Mutational analysis of a minibinder against ribosomal protein L7Ae

The target was the 50S ribosomal protein L7Ae/L30e/S12e/Gadd45 from Clostridiaceae.

Target sequence: MKNNEKFYNLLRIAKKAGALTEGYNRVENAIKNKKVFLVFISKELSINSQRKFKNYALKKEFYLIENAPLDDIGEFLGNSNIKVLGITDSSFSTSLKSLYIKD

Starting minibinder sequence: NLARIKIKSITVEEIEPGYQRVEVKLKNLDDVAYDNVKVRARAGDVDLPNYKDFGPGADETVNFYFAEEYTRRTVFVEVGGVEVDSADAEAKPQ

Folding the sequences together gives this model.
């Protein structure tokens, strides 16, 4: 499909380029080091965890996408249990955000 | 005056059909450090940012990944919100 296919293809390229941080703890560390520009979180995170990432987004310069299909994304990336995904390159982040929001 | 961070080369590579990497090599000609320098690559209505720290005299590389094919790209370097260099994307040097 159109932007959905492009989104997943670019996501794979970003992983190969080392621009993805996968998993709650790794993304949280990347946020603290100001190395993340786009964060996806699943609605399956606890409410407290979701609130934590929302608060990070208010204080840090990254864009937060809530209710992301991290089951599908994780399966595609070969890491099916992730509930948080971070993009650590601003160029990839801008392109991925555009493709995701456009449908 | 203006920070002297200069674009030394721009290389465009098709890494997969419809996906291109733009590799920009830059040099800080000054003997002072500049942190969080903004480098942008613009094509059509797409404007991709990236950020790099430059130590005194440092050579640095910044990459941009485009999910569409474009005929021409322009790279800009900004320090403190002020443009200090720009260049068009070129074919790989021989």
């Amino acid at each position: 499909m159109k932007n959905n296919e492009k989104f997943y293809n670019l996501l794979r390229i970003a992983k190969k380029a080392g621009a993805l941080t996968e998993g709650y703890n790794r993304v949280e560390n990347a946020i603290k080091n100001k190395k993340v520009f786009l964060v996806f979180i699943s609605k399956e995170l606890s409410i407290n965890s979701q609130r934590k990432f929302k608060n990070y987004a208010l204080k840090k310069e990254f864009y937060l996408i809530e209710n992301a299909p991290l089951d599908d994304i994780g399966e595609f990336l070969g890491n099916s249990n992730i509930k948080v995904l971070g993009i650590t390159d601003s160029s990839f982040s801008t392109s991925l955000k555009s493709l995701y929001i456009k449908d | 005056n203006l920070a002297r961070i200069k674009i030394k080369s721009i290389t465009v590579e098709e890494i997969e059909p419809g996906y291109q990497r733009v590799e920009v090599k830059l040099k800080n000609l000054d003997d002072v450090a500049y942190d969080n320098v903004k480098v942008r690559a613009r094509a059509g209505d797409v404007d991709l940012p990236n950020y790099k720290d430059f130590g005194p005299g440092a050579d640095e590389t910044v990459n941009f990944y485009f999910a569409e094919e474009y005929t021409r790209r322009t790279v800009f370097v900004e320090v403190g919100g002020v443009e200090v260099d720009s260049a068009d994307a070129e074919a790989k040097p021989q």

Binding was never measured, and all structures and outcomes described here are computed predictions.

The first mutant of the binder was Y19F/F64L. Y19 had hydrogen-bonded to target N9 and lain against target helix residues N9, L10 and I13, while F64 had only grazed target S91. The pair appeared beneficial to predicted binding and was carried forward. F19 gave up the hydrogen bond but extended its packing to target K6, L64 settled against target S91, and the backbone of binder A67 gained a hydrogen bond to target K6. A plain phenyl ring may suit this largely nonpolar patch, although this mutant could not separate the two mutations.

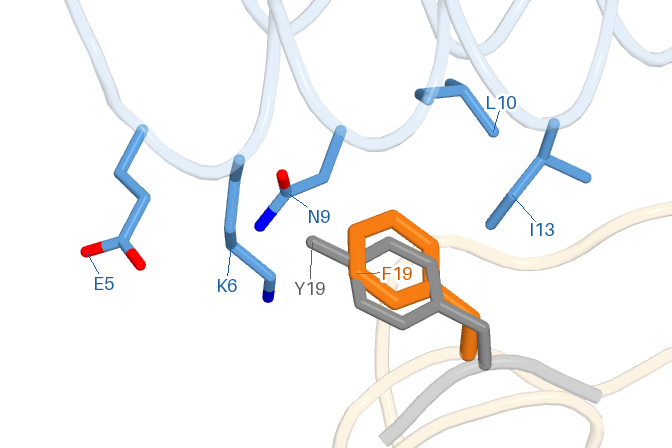
Y19F beside target K6, N9, L10 and I13, with the old side chain in gray, the new one in orange and target residues in blue. Throughout, dashed lines are the polar contacts of just the one model drawn; some don't hold up in repeat predictions, and the text doesn't count them.

A67T/E83V changed the loop alanine whose backbone bonded to target K6, along with a strand 7 glutamate that had no lasting contact with the target. The mutations were predicted to destabilize the complex and were dropped. T67 kept the backbone bond and reached target L10, V83 made no steady contact, and binder L64 lost its packing against target S91. The branched threonine may have shifted the adjoining strand, but an effect of V83 could not be excluded.

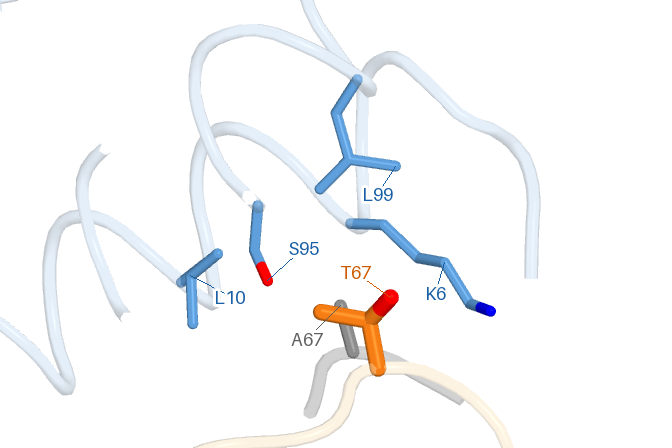
A67T with target K6, L10, S95 and L99.

P49H replaced a strand 4 proline whose backbone had hydrogen-bonded to target S90 and to the backbone of target S91. With this mutation, the binder was expected to grip the target more tightly than the best design so far, and H49 was retained. The histidine bonded to target S90 through both backbone and side chain, and binder N50 gained a bond to the backbone of that serine. This polar network apparently outweighed the loss of the bond to target S91 and of contacts from binder I15, Y51 and Y65 to target I13, S90 and S95, respectively.

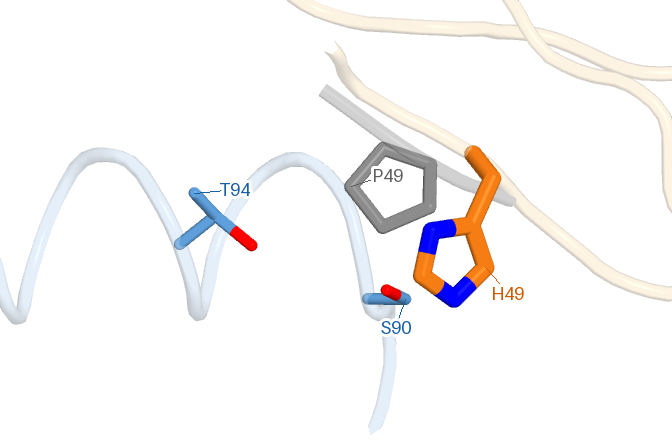
P49H with target S90 and T94.

L64F restored the original phenylalanine on strand 5, where the leucine now only brushed target S91. Predicted binding strength was far lower than for the best design so far, so L64 stayed. F64 made equally little contact, but binder H49 lost its side-chain bond to target S90, and binder Y51 came away from target F37. The bulky ring probably disturbed the seating of neighboring strand 4, which suggested that F64L had contributed to the first gain.

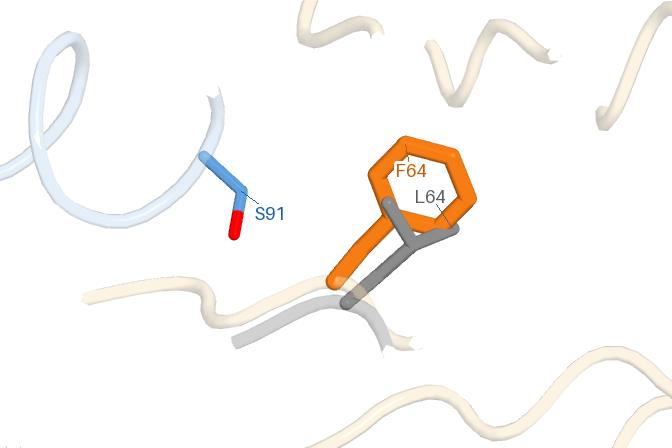
L64F with target S91.

F19W/L64T enlarged the ring lying on target K6, N9, L10 and I13 and put a small polar residue in place of the leucine near target S91. The combination appeared strongly detrimental to predicted binding and was discarded. W19 retained only target L10, and binder A67 lost its bond to target K6, although T64 did rest against target S91. The indole may have been too large to lie along the helix, but its share of the loss was not isolated.

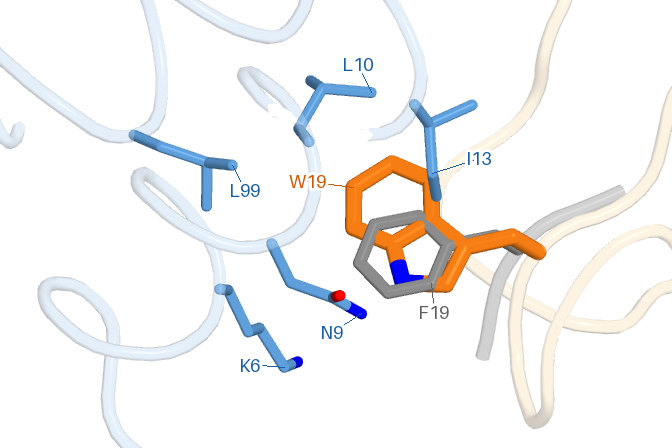
F19W with target K6, N9, L10, I13 and L99.

E16F/Y65E altered a glutamate that had formed a salt bridge with target R12 and touched target I13, and a tyrosine that had leaned on target F92 while its backbone bonded to target S91. The computed outcome was a much less stable complex, and neither mutation was kept. F16 contacted target M1, N9 and I13, while E65 preserved the tyrosine's contacts and added a backbone bond to target S95. Binder I15 and A67 gained packing, but binder F19 left target K6 and N9, and binder Y51 left target F37. The new contacts seemingly could not offset losing the salt bridge, placing a charge beside target F92, or both.

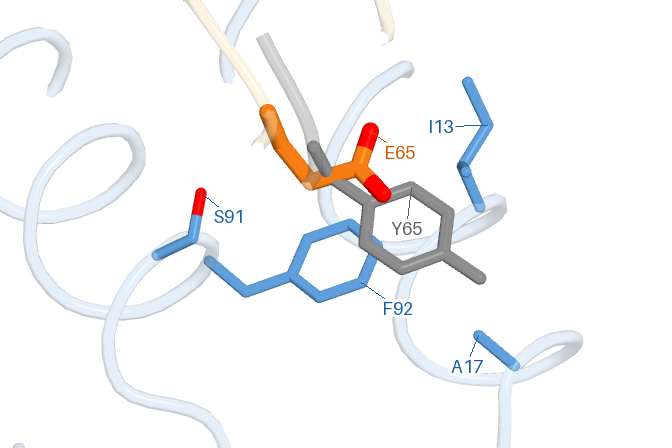
Y65E with target I13, A17, S91 and F92.

L64N/A67D introduced polar side chains at the leucine bordering target S91 and the alanine bonded to target K6. Once these were in place, the modelled grip was far looser than that of the best design so far, which was left as it was. N64 lay against target S91, and D67 kept the backbone bond while touching target S95. These contacts did not explain the loss; one possibility was the cost of stripping water from polar groups that gained no new hydrogen bonds to the target.

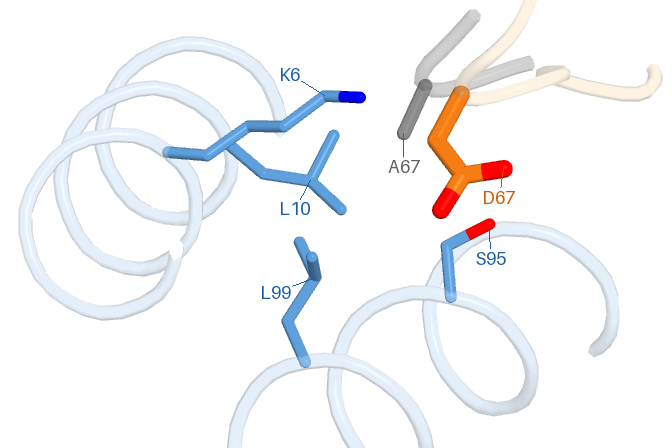
A67D with target K6, L10, S95 and L99.

H49T/Y65T put threonines in place of the histidine bonded to target S90 and the tyrosine contacting target S91 and F92. Predicted binding strength seemed level with the best design so far, and the mutant was not adopted. T49 exchanged the side-chain bond to target S90 for a backbone bond to target S91, while T65 stayed against target F92 but lost its own bond to target S91. Binder N50 gained a bond to the backbone of target S91, and binder Y51 returned to target S90, so gains and losses may have cancelled.

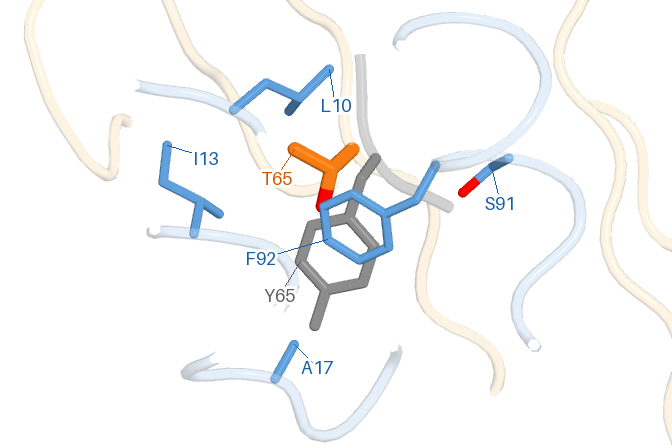
Y65T with target L10, I13, A17, S91 and F92.

E14K/N63T involved peripheral positions: E14 on strand 1 had no persistent target contact, and N63 on strand 5 only skimmed target D89 and S91. The pair appeared beneficial to predicted binding and was carried forward. Neither new residue engaged the target more closely, but binder Y65 gained packing against target I13. The benefit was probably indirect, perhaps through the preference of threonine for strands or the altered surface charge, and could not be assigned to either mutation.

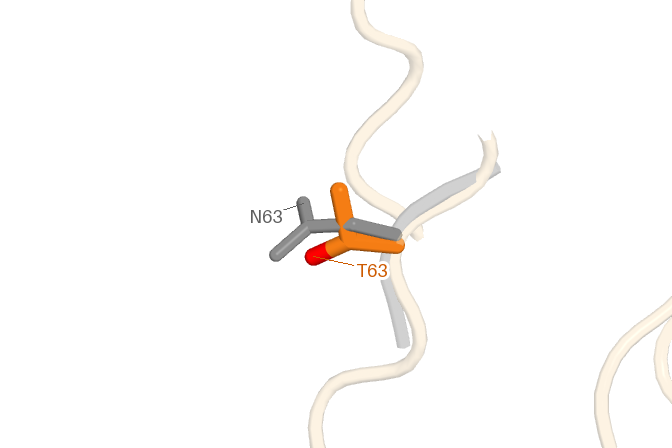
N63T, with no target residue near enough to be drawn.

Y65L removed a ring that by now lay against target I13, A17 and F92, at a position whose backbone bonded to target S91. The mutation was predicted to destabilize the complex greatly, and Y65 was kept. L65 preserved the backbone bond and the contact with target F92, but touched target L10 instead of I13 and A17. Hydrophobicity alone thus seemed insufficient, with the reach of the ring likely mattering in this design. Threonine had been tolerated earlier, but alongside H49T and before the tyrosine had engaged target I13.

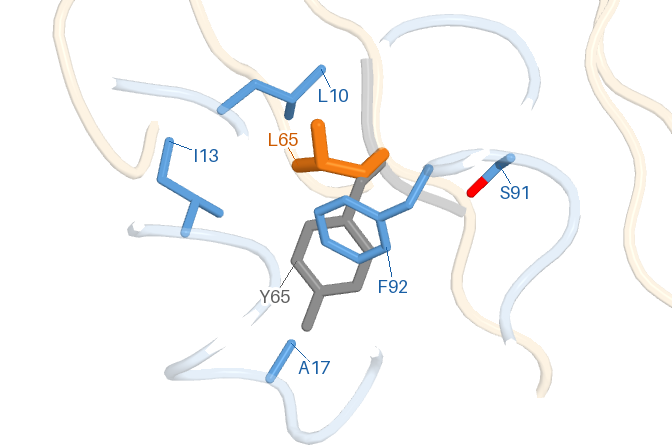
Y65L with target L10, I13, A17, S91 and F92.

I15F enlarged a strand 1 residue that made only glancing contact with target I13. The resulting binder was expected to hold the target more loosely than the best design so far and was set aside. F15 did pack against target I13, and no other contact was lost, so the contacts offered no explanation for the decline.

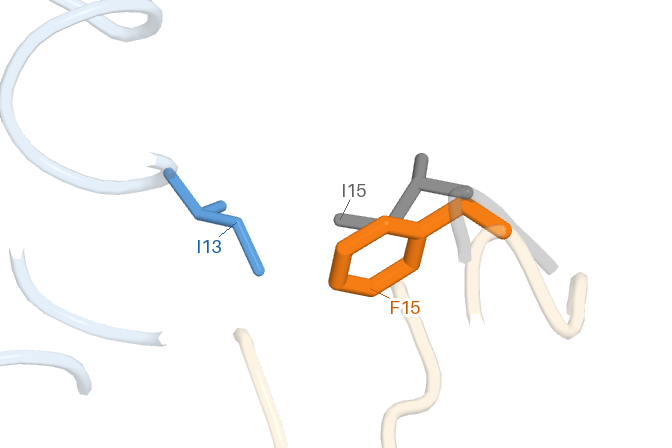
I15F with target I13.

E16Y changed only the glutamate paired with target R12. Computed binding strength was far lower than for the best design so far, and E16 remained. Y16 rested against target N9, the salt bridge was gone, and binder Y65 lost touch with target A17. This single mutation suggested that the charge pair was worth more than aromatic packing here, in agreement with E16F/Y65E.

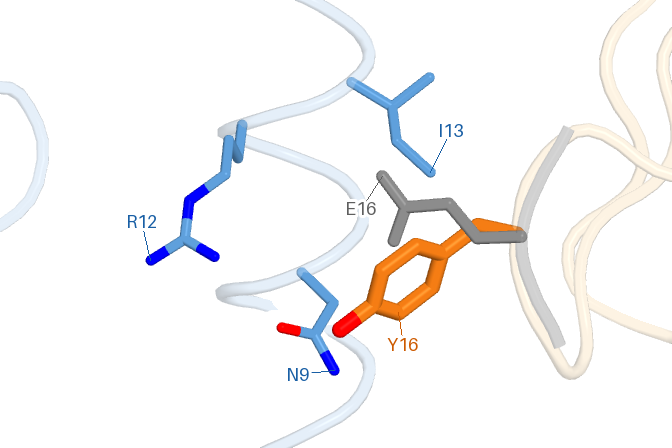
E16Y with target N9, R12 and I13.

E16K/L48Q reversed the charge facing target R12 and replaced a strand 4 leucine that sat against target S91 and T94. The pair appeared highly detrimental to predicted binding and was rejected. K16 touched target I13 but formed no salt bridge, while Q48 kept the leucine's packing and added hydrogen bonds to target S91 and S95. Binder L64 and Y65 lost their packing against target S91 and A17, respectively. Loss of the charge pair was a plausible cause, leaving the effect of Q48 itself unresolved.

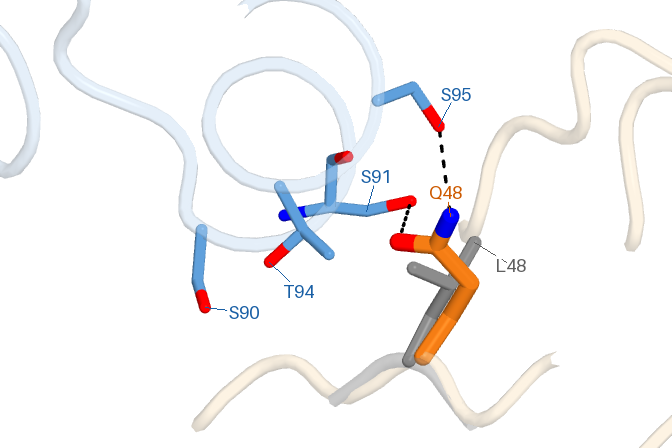
L48Q with target S90, S91, T94 and S95.

H49S/A67D shortened the side chain bonded to target S90 and added a charge at the loop position bonded to target K6. The predicted outcome was a marked destabilization of the complex, and the mutations were not retained. S49 made the same backbone bonds as T49 had, again with no side-chain bond to target S90, which binder Y51 now touched. D67 kept its backbone bond. Because a similar arrangement at position 49 had been tolerated and both mutants containing D67 fared poorly, the aspartate was the likelier liability, though it was never tested alone.

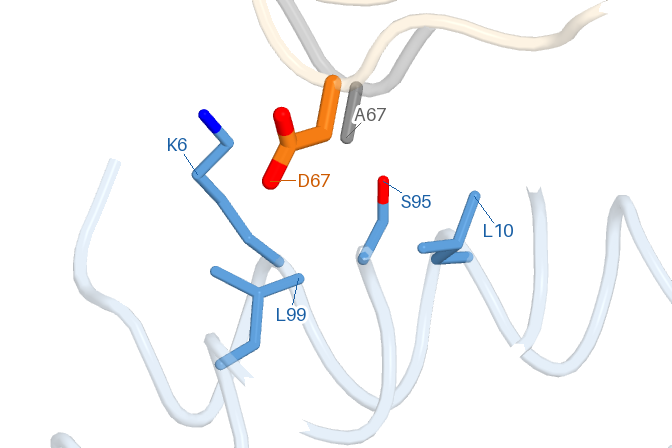
A67D with target K6, L10, S95 and L99.

H49P/L64F reverted the histidine bonded to target S90 and the leucine resting on target S91 to their starting identities. With both reversions, the binder was predicted to grip far more loosely than the best design so far, so neither was kept. P49 recovered its original contacts with target S91 and T94 but offered no side-chain bond, and F64 hardly reached target S91. Several other starting contacts returned, while binder L48, N50 and Y65 lost their contacts with target S91, the S90 backbone and A17, respectively. The result agreed with the single mutants, which had favored histidine over proline and leucine over phenylalanine.

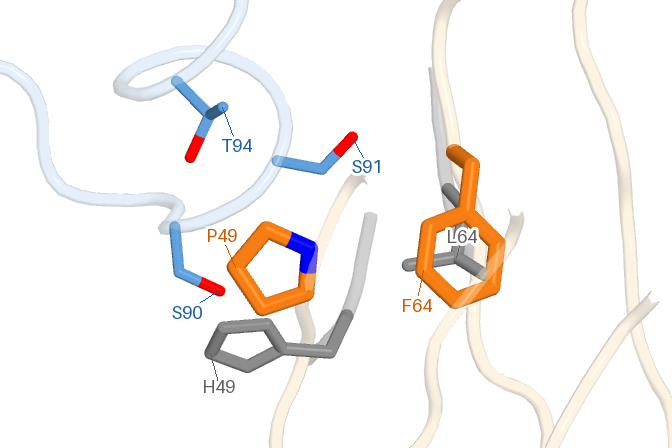
H49P/L64F with target S90, S91 and T94.

F19L/N50K replaced the ring covering target K6, N9, L10 and I13 and the asparagine bonded to target D89 and the backbone of target S90. Predicted binding strength fell far below that of the best design so far, and the mutant was discarded. The binder could not be placed reliably on the target, so no new contacts could be assigned. Two separate parts of the interface may have been weakened at once.

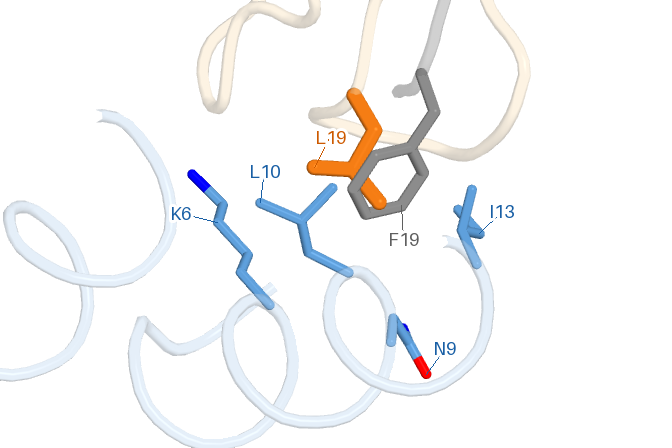
F19L with target K6, N9, L10 and I13.

Y65T/E68Y changed the tyrosine spanning target I13, A17 and F92 and a loop glutamate in marginal contact with target K6. The pair appeared detrimental to predicted binding and was not adopted. T65 retained only target F92 and lost the backbone bond to target S91, although binder N50 gained bonds to that serine. Y68 remained marginal. As with Y65L, the lost reach to target I13 and A17 was a likely cause, but Y68 may also have contributed.

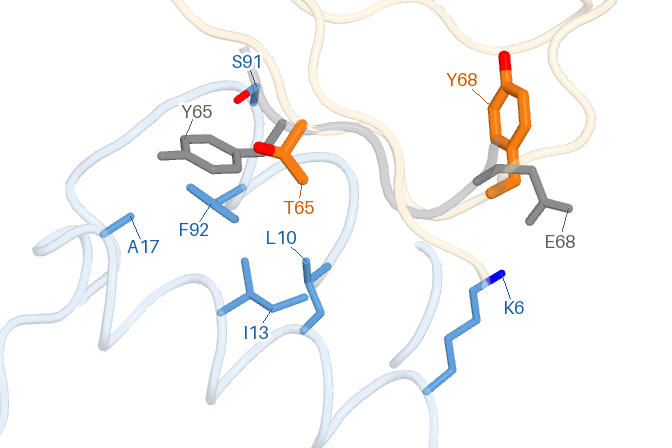
Y65T/E68Y with target K6, L10, I13, A17, S91 and F92.

The best design overall was E14K/Y19F/P49H/N63T/F64L. It was predicted to bind far better than the starting design, and its interface was modelled with confidence.

Final sequence: NLARIKIKSITVEKIEPGFQRVEVKLKNLDDVAYDNVKVRARAGDVDLHNYKDFGPGADETVTLYFAEEYTRRTVFVEVGGVEVDSADAEAKPQ

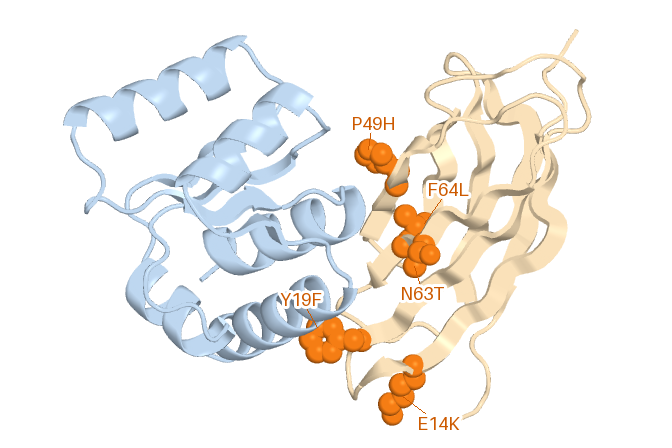
The whole final complex, with the target in pale blue, the binder in pale orange and the side chains that differ from the start as orange spheres.

Taken together, the predictions favored a binder that met the target helix bearing K6 to A17 with aromatic rings and an acidic side chain. On the binder, this meant glutamate at position 16 to pair with target R12, phenylalanine at 19 across target K6, N9, L10 and I13, and tyrosine at 65 to span target I13, A17 and F92. At target D89 and S90, they favored hydrogen-bonding side chains, supplied by binder H49 and N50, with leucines at binder positions 48 and 64 against target S91. A small alanine at binder position 67 sufficed for the backbone bond to target K6, and binder K14 and T63 were favored as a pair outside the main contacts.

The clearest features to avoid in the binder, each shown by a single mutation, were replacing the acid at 16 with tyrosine, phenylalanine at 15 or 64, proline at 49 and leucine at 65. Evidence from paired mutations alone also weighed against phenylalanine or lysine at 16, tryptophan or leucine at 19, lysine at 50, polar residues at 64, and threonine or aspartate at 67. Added contacts did not by themselves improve predicted binding, least of all when they came at the expense of the salt bridge or the aromatic packing.